Client: The site on RaiA, a bacterial ribosome-associated translation inhibitor, includes the protein's very first residue, a methionine. I have an 86-residue minibinder to go with it.

The target sequence is: MTIPVQITFRHMESSPALETRVRELADHLGVFSDRILGCRVVVDSPHRHHHQGKVFNVKVQLALPGEDVVVDMERPDRDGHEDVYVVLRDAFDAAKRQLQQRMAAIRGDEKRREKLS

The starting binder is: PSDREMIKEQIQTNKKILEEMIFMSEEKLKQMKERYINYMSKQAKKLKSEKVKKRAEEFVKELEGADRKEMAKLLEDFIEFLEEQL

In silico complex, binder last:
């Protein structure tokens, strides 16, 4: 079952390769969790001609029942995220971790409800 | 979670969908609708109130064949029903 994905490129040209990669990562999350209703991704290159190379920022927003999961992955000085595919993978890994934490909390609440019933 | 907590979550979720669907292509809307139907089918079974459970199951069934206009009306009507239960 496919989730709807919207990708926006800011301060850079669109890339079919990046769109394909985003679709793959989003589909993987969609198989992992049936609570995901949609995924919005913003890929941004705000400083295209920076002295130390290009910097990419990736924001991932997962639409869920209730509150959304939002991850904003920025370039740390020490790590130097010049490869957009690395930043993208990191952003989706962070989104998955937040989703896992939420699922664990929901599972704990359901166990308490069953015991009180 | 309690029925009340689930109802509040469902109201919030339905309102979000109404806002987001305005800007979705037909393809994205179909994808989102299929996932929402699957989610709501499971959530409806967890409701303890028979009145709310039956209405939620009816809502899910009506969504299966709904076009964009019908879906918006169904979401609005379900929100109104749920708000009356609080």
């Amino acid at each position: 079952m496919t989730i709807p994905v919207q990708i926006t490129f800011r301060h850079m040209e669109s890339s079919p390769a990046l769109e394909t990669r985003v679709r793959e990562l989003a589909d993987h999350l969609g198989v992992f969790s049936d609570r995901i209703l949609g995924c919005r991704v913003v890929v941004d290159s705000p400083h295209r001609h920076h002295h130390q190379g290009k910097v990419f920022n990736v924001k991932v927003q997962l639409a869920l029942p209730g509150e959304d999961v939002v991850v904003d992955m920025e370039r740390p000085d020490r790590d130097g995220h010049e490869d957009v595919y690395v930043v993208l993978r990191d952003a989706f890994d962070a989104a998955k971790r937040q989703l896992q934490q939420r699922m664990a909390a929901i599972r704990g609440d359901e166990k308490r409800r069953e015991k009180l019933s | 979670p309690s029925d009340r907590e689930m109802i509040k979550e469902q109201i919030q979720t339905n309102k979000k969908i109404l806002e987001e669907m305005i800007f979705m292509s037909e393809e994205k809307l179909k994808q989102m609708k299929e996932r929402y139907i699957n989610y709501m089918s499971k959530q409806a079974k967890k409701l303890k109130s028979e009145k709310v459970k039956k209405r939620a199951e009816e809502f899910v069934k009506e969504l299966e064949g709904a076009d964009r206009k019908e879906m918006a009306k169904l979401l609005e009507d379900f929100i109104e029903f749920l708000e009356e239960q609080l």

Consultant: All the structures and binding outcomes here are computed, and none is measured. Each design is compared with the reference, the best binder up to that point.

Client: Are arginine in place of the binder's Lys28 and serine in place of Met32 tolerated without loss of affinity?

Consultant: No, predicted affinity drops sharply. On helix 2, Lys28 lies against target Pro4 and hydrogen-bonds to the Val5 backbone, while Met32 rests on target Leu37. The variant cannot be placed reliably. Serine may be too small and polar to cover leucine, though either replacement could be responsible.

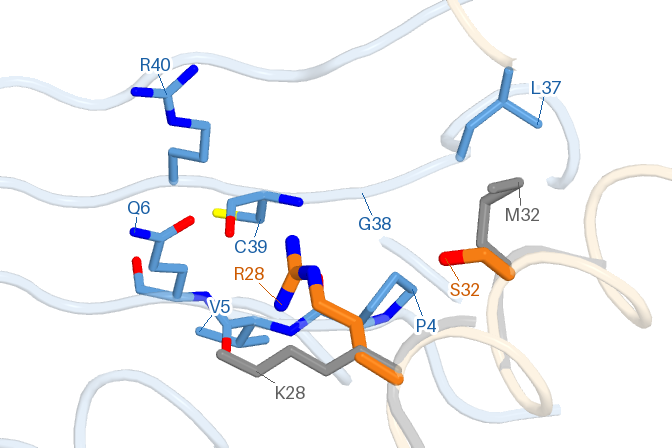
Arginine for Lys28 and serine for Met32, overlaid on the earlier pose near target Pro4, Val5 and Leu37, with old side chains gray, new ones orange and target residues blue. Throughout, dashed lines are the polar contacts of just the one model drawn; only those that persist from model to model count as bonds in the text.

Client: What is the impact of valine in place of Gln31, with histidine in place of Lys48?

Consultant: Predicted binding strength decreases greatly. Gln31 sits against target Thr2 and Pro4, which the shorter valine only grazes. Histidine gives up the loop lysine's contacts with target Arg113 and Ser117. Binder Arg35 and Asn38 also lose contacts with target Met1, suggesting a wider loosening.

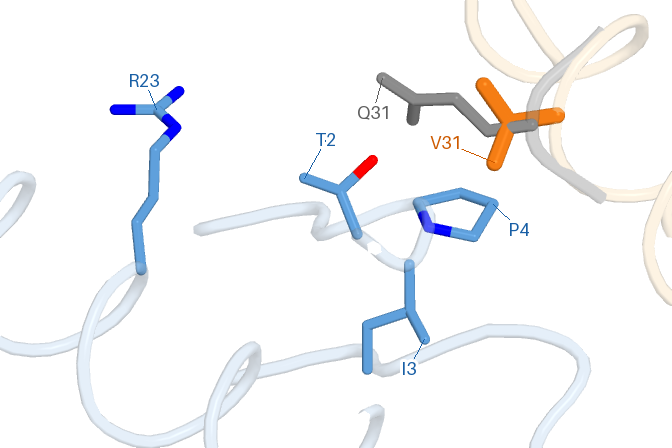
Valine for Gln31, beside target Thr2, Ile3 and Pro4.

Client: How does threonine in place of Ser2, with alanine in place of Glu20, compare with the reference?

Consultant: It outperforms the reference in predicted affinity, and both replacements carry forward. Glu20, on helix 1, puts a negative charge near target Asp68, so alanine plausibly relieves repulsion. Ser2 only brushes target Arg113, and neither new residue keeps a lasting contact. Binder Lys48 loses its hydrogen bond to target Ser117.

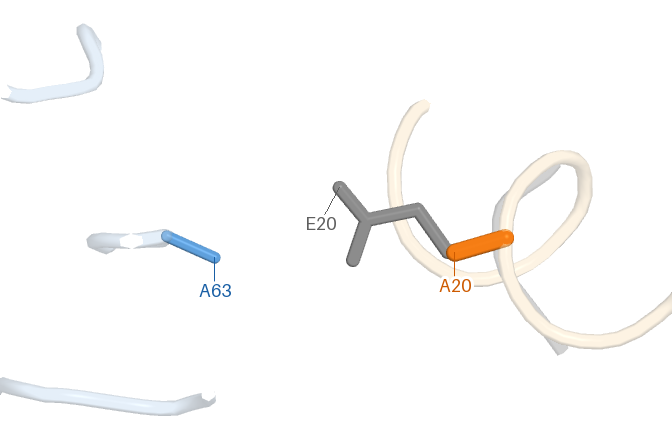
Alanine for Glu20, near target Ala63.

Client: Are leucine in place of Asn38 and arginine in place of Lys46 tolerated?

Consultant: No, the predictions show affinity lost. Leucine lies against target Met1, as asparagine does. Arginine turns a marginal contact with target Glu110 into a salt bridge and adds a backbone hydrogen bond to target Arg113, which also pairs with binder Asp3. These gains leave the decline unexplained.

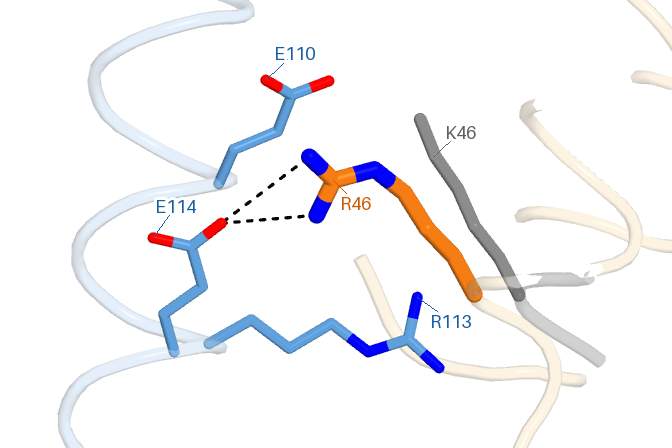
Arginine for Lys46, with target Glu110 and Arg113.

Client: What do glutamates in place of Arg35 and Lys48 do to binding strength?

Consultant: It is predicted to fall steeply, and no dependable pose emerges. Binder Arg35 hydrogen-bonds to the target backbone at Met1, Gly30, Ser33 and Ile36, and leans on Met1 and Ile3. Glutamate cannot donate such bonds. Lys48 has no stable contact in this reference, so losing the arginine is the likelier cause.

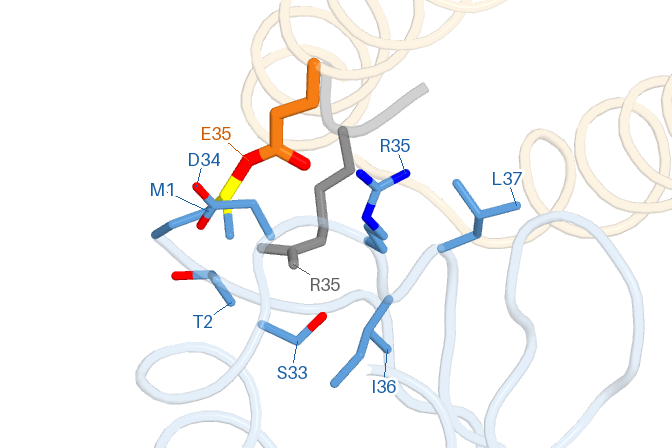
Glutamate for binder Arg35, among target Met1, Ser33 and Ile36.

Client: How does glutamine in place of Glu34, with lysine in place of Tyr36, compare?

Consultant: It falls far short of the reference in the predictions, with its placement uncertain. Glu34 hardly reaches target Met1, but Tyr36 covers target Leu37. Trading that ring for a charge beside a hydrophobic residue may be the greater cost.

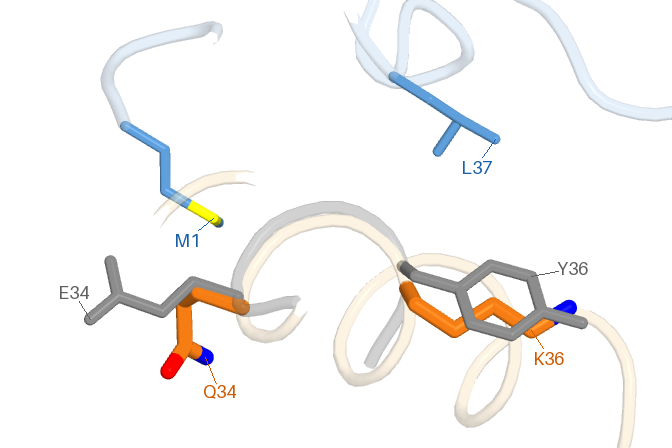
Glutamine for Glu34 and lysine for Tyr36, overlaid on the earlier pose by target Met1 and Leu37.

Client: Does affinity survive tyrosine in place of Pro1 and glutamine in place of Tyr39?

Consultant: No, computed affinity suffers heavily, and the variant has no trustworthy pose. Pro1 only skims target Arg113, whereas Tyr39 rests on target Pro65. Aromatic rings stack well on proline, which glutamine may be unable to imitate, but the replacements are not separated.

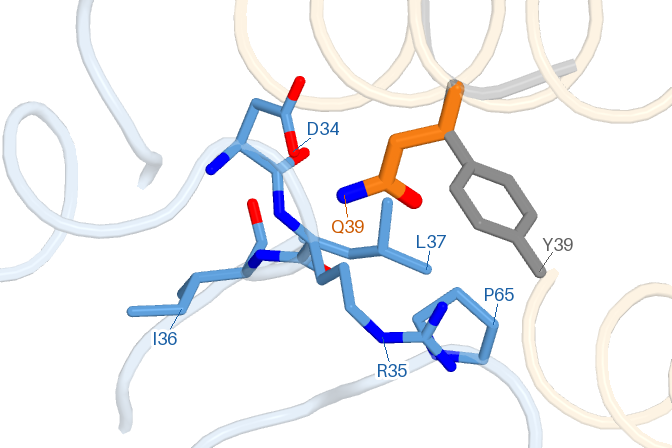
Glutamine for Tyr39, overlaid on the earlier pose near target Arg35 and Pro65.

Client: What is the effect of lysine in place of Met32 and tryptophan in place of Tyr36?

Consultant: Modelled binding strength decreases severely, leaving the arrangement unresolved. Both original residues contact target Leu37, and Met32 also reaches target Pro4. Lysine brings charge to this nonpolar patch, and tryptophan may crowd it.

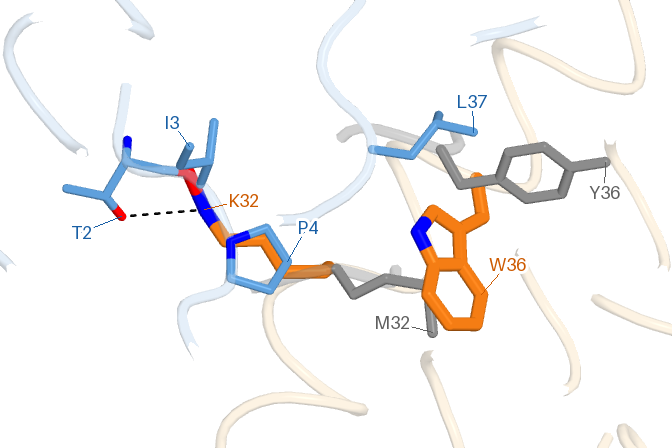
Lysine for Met32 and tryptophan for Tyr36, near target Pro4 and Leu37.

Client: Where does serine in place of Lys28, with histidine in place of Tyr39, stand?

Consultant: Far below the reference in expected affinity. Histidine keeps the contact with target Pro65, but serine loses the bond to the target's Val5 backbone and scarcely reaches Pro4. Binder Met24 now meets Pro4, while Gln31 leaves it and Asn38 leaves target Met1. Lysine's reach may help seat helix 2.

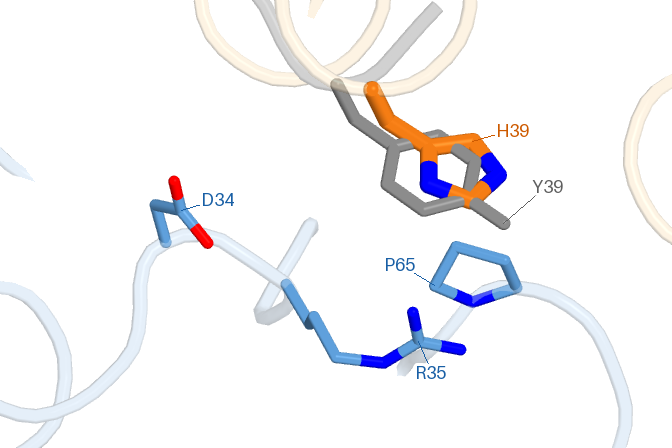
Histidine for Tyr39, beside target Arg35 and Pro65.

Client: Are glutamate in place of Gln31 and aspartate in place of Glu34 tolerated?

Consultant: No, the predicted loss is large. Glutamate retains target Pro4 but not Thr2, aspartate stays as marginal to target Met1 as its predecessor, and binder Ile17 gains contact with target Leu37. Such modest shifts hardly explain the loss, though a charge against Pro4 may be costly.

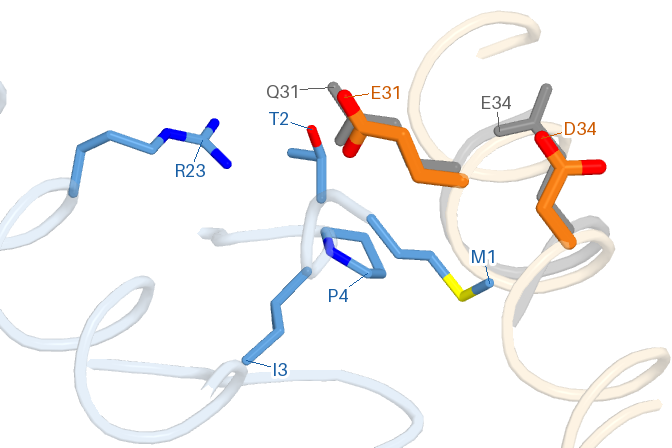
Glutamate for Gln31 and aspartate for Glu34, by target Met1, Thr2 and Pro4.

Client: What impact do isoleucine in place of Gln12 and arginine in place of Ala20 have?

Consultant: Predicted binding strength increases, and this design becomes the reference. Isoleucine keeps glutamine's contact with target Gly66, using a more hydrophobic surface. Arginine forms a salt bridge with target Asp68, which alanine cannot. Position 20 has gone from negative to neutral to positive, consistent with charge complementarity, although each step includes another replacement.

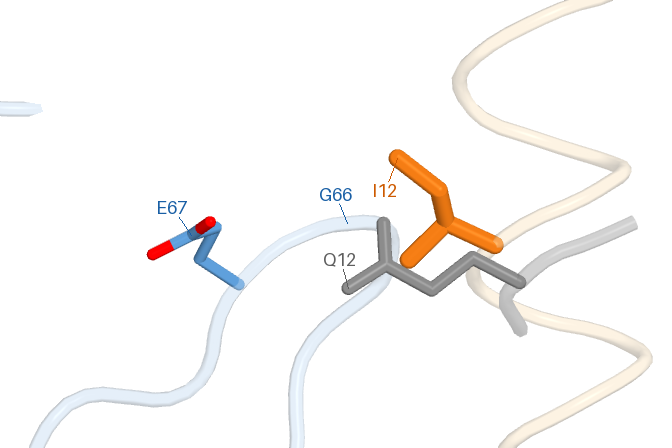
Isoleucine for Gln12, beside target Gly66 and Glu67.

Client: How does methionine in place of Pro1, with alanine in place of Glu76, compare?

Consultant: It is predicted to trail the reference badly, and its position on the target is unclear. In this reference, Pro1 touches target Glu110, and its backbone hydrogen-bonds to target Arg113. Glu76, on helix 4, has no regular target contact, so any effect there is presumably indirect.

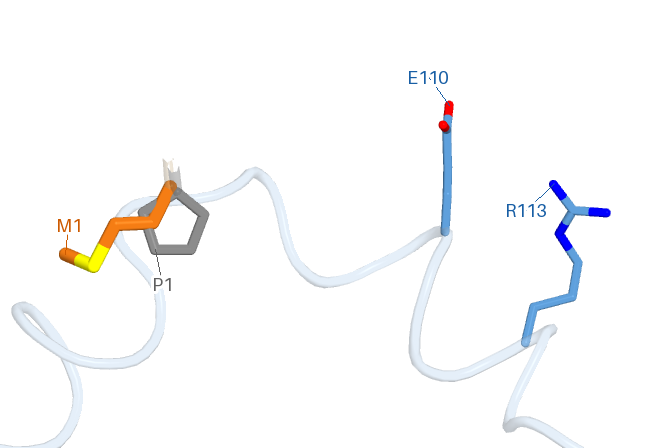
Methionine for Pro1, near target Glu110 and Arg113.

Client: Is methionine in place of Pro1 tolerated alongside glutamate in place of Asp77?

Consultant: Yes, with predicted affinity about unchanged, so the reference stays. Methionine exchanges proline's contacts for a backbone hydrogen bond to target Glu110. Neither acid at position 77 engages the target. This suggests methionine alone does not account for the previous loss.

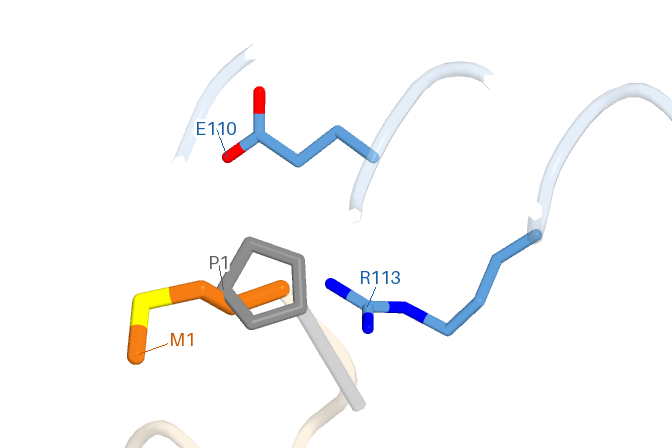
Methionine for Pro1, shown with target Glu110 and Arg113.

Client: What about methionine in place of Pro1 with lysine in place of Glu84?

Consultant: Computed binding strength is essentially unaffected, and neither replacement is kept. Methionine now only brushes target Arg113, and position 84 stays off the interface with either charge. Proline's contacts appear dispensable.

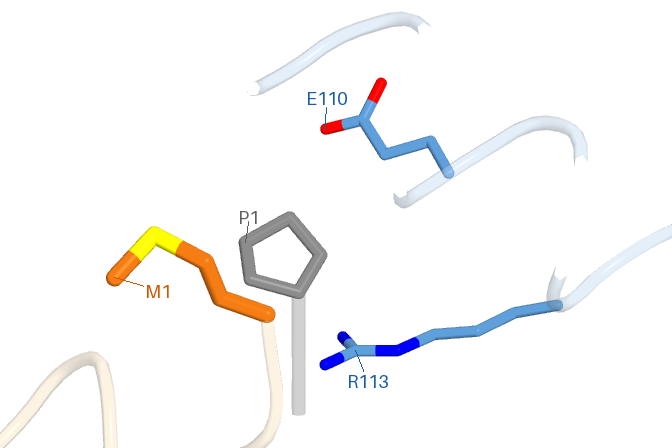
Methionine for Pro1, alongside target Glu110 and Arg113.

Client: How does methionine in place of Pro1, with proline in place of Ile22, compare?

Consultant: It beats the reference in the predictions, and both replacements are kept. Methionine retains the backbone bond to target Arg113, while binder Arg35 loses its bond to target Ser33. Position 22 has no persistent target contact before or after, so contacts do not explain the gain. Since methionine brings no gain elsewhere, proline may be reshaping helix 1, but that is an inference.

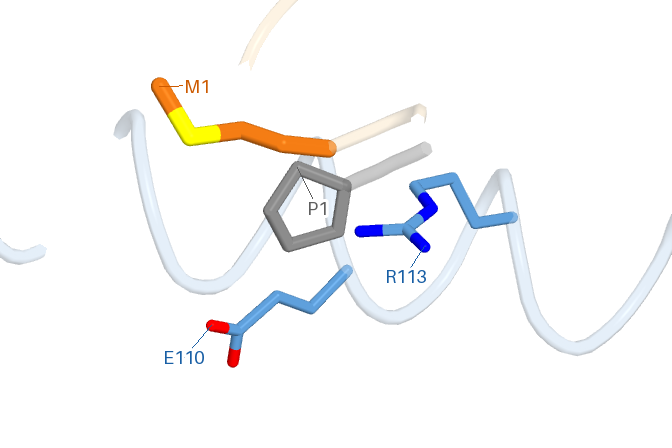
Methionine for Pro1, with target Glu110 and Arg113 drawn.

Client: Are asparagines in place of Lys16 and Arg35 tolerated?

Consultant: No, predicted affinity plunges, and no convincing pose remains. Lys16 hydrogen-bonds to the target backbone at Leu64 and Gly66 and forms a salt bridge with Asp68. Binder Arg35 bonds to the backbone of target Met1 and Ile36. Short, neutral asparagine probably lacks the reach and charge for these roles.

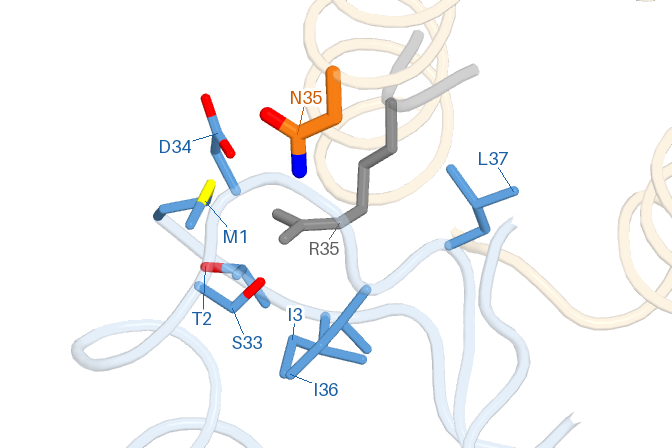
Asparagine for binder Arg35, among target Met1, Ile3 and Ile36.

Client: Which design is best overall?

Consultant: The one carrying Met1, Thr2, Ile12, Arg20 and Pro22. It is predicted to bind far better than the starting binder, with a confidently modelled interface.

Its sequence is: MTDREMIKEQIITNKKILERMPFMSEEKLKQMKERYINYMSKQAKKLKSEKVKKRAEEFVKELEGADRKEMAKLLEDFIEFLEEQL

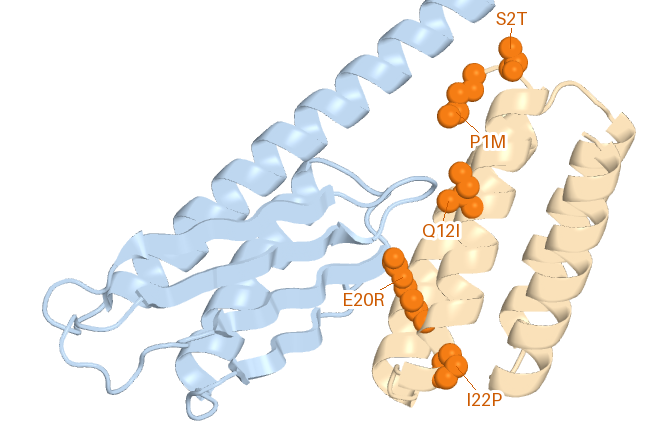
The final complex, with the target pale blue, the binder pale orange and side chains that differ from the start as orange spheres.

Client: So what does this target want from a binder?

Consultant: The predictions favor long, positive side chains at its backbone and acidic groups: binder Arg35 against target Met1 and Ile36, Lys16 at the loop from Leu64 to Asp68, and Arg20 at Asp68. They also favor a closely fitted helix 2, with Lys28 and Gln31 on target Pro4, nonpolar Met32 and aromatic Tyr36 on target Leu37, and Tyr39 on target Pro65. Isoleucine at binder position 12 sits well on target Gly66.

They argue against an acid near target Asp68, charges beside target Leu37, and shortening the side chains that reach the target's backbone. Even similar residues fare poorly on the contact face of helix 2, and an extra salt bridge guarantees nothing. Because the replacements come in pairs, each preference for a single position remains an inference.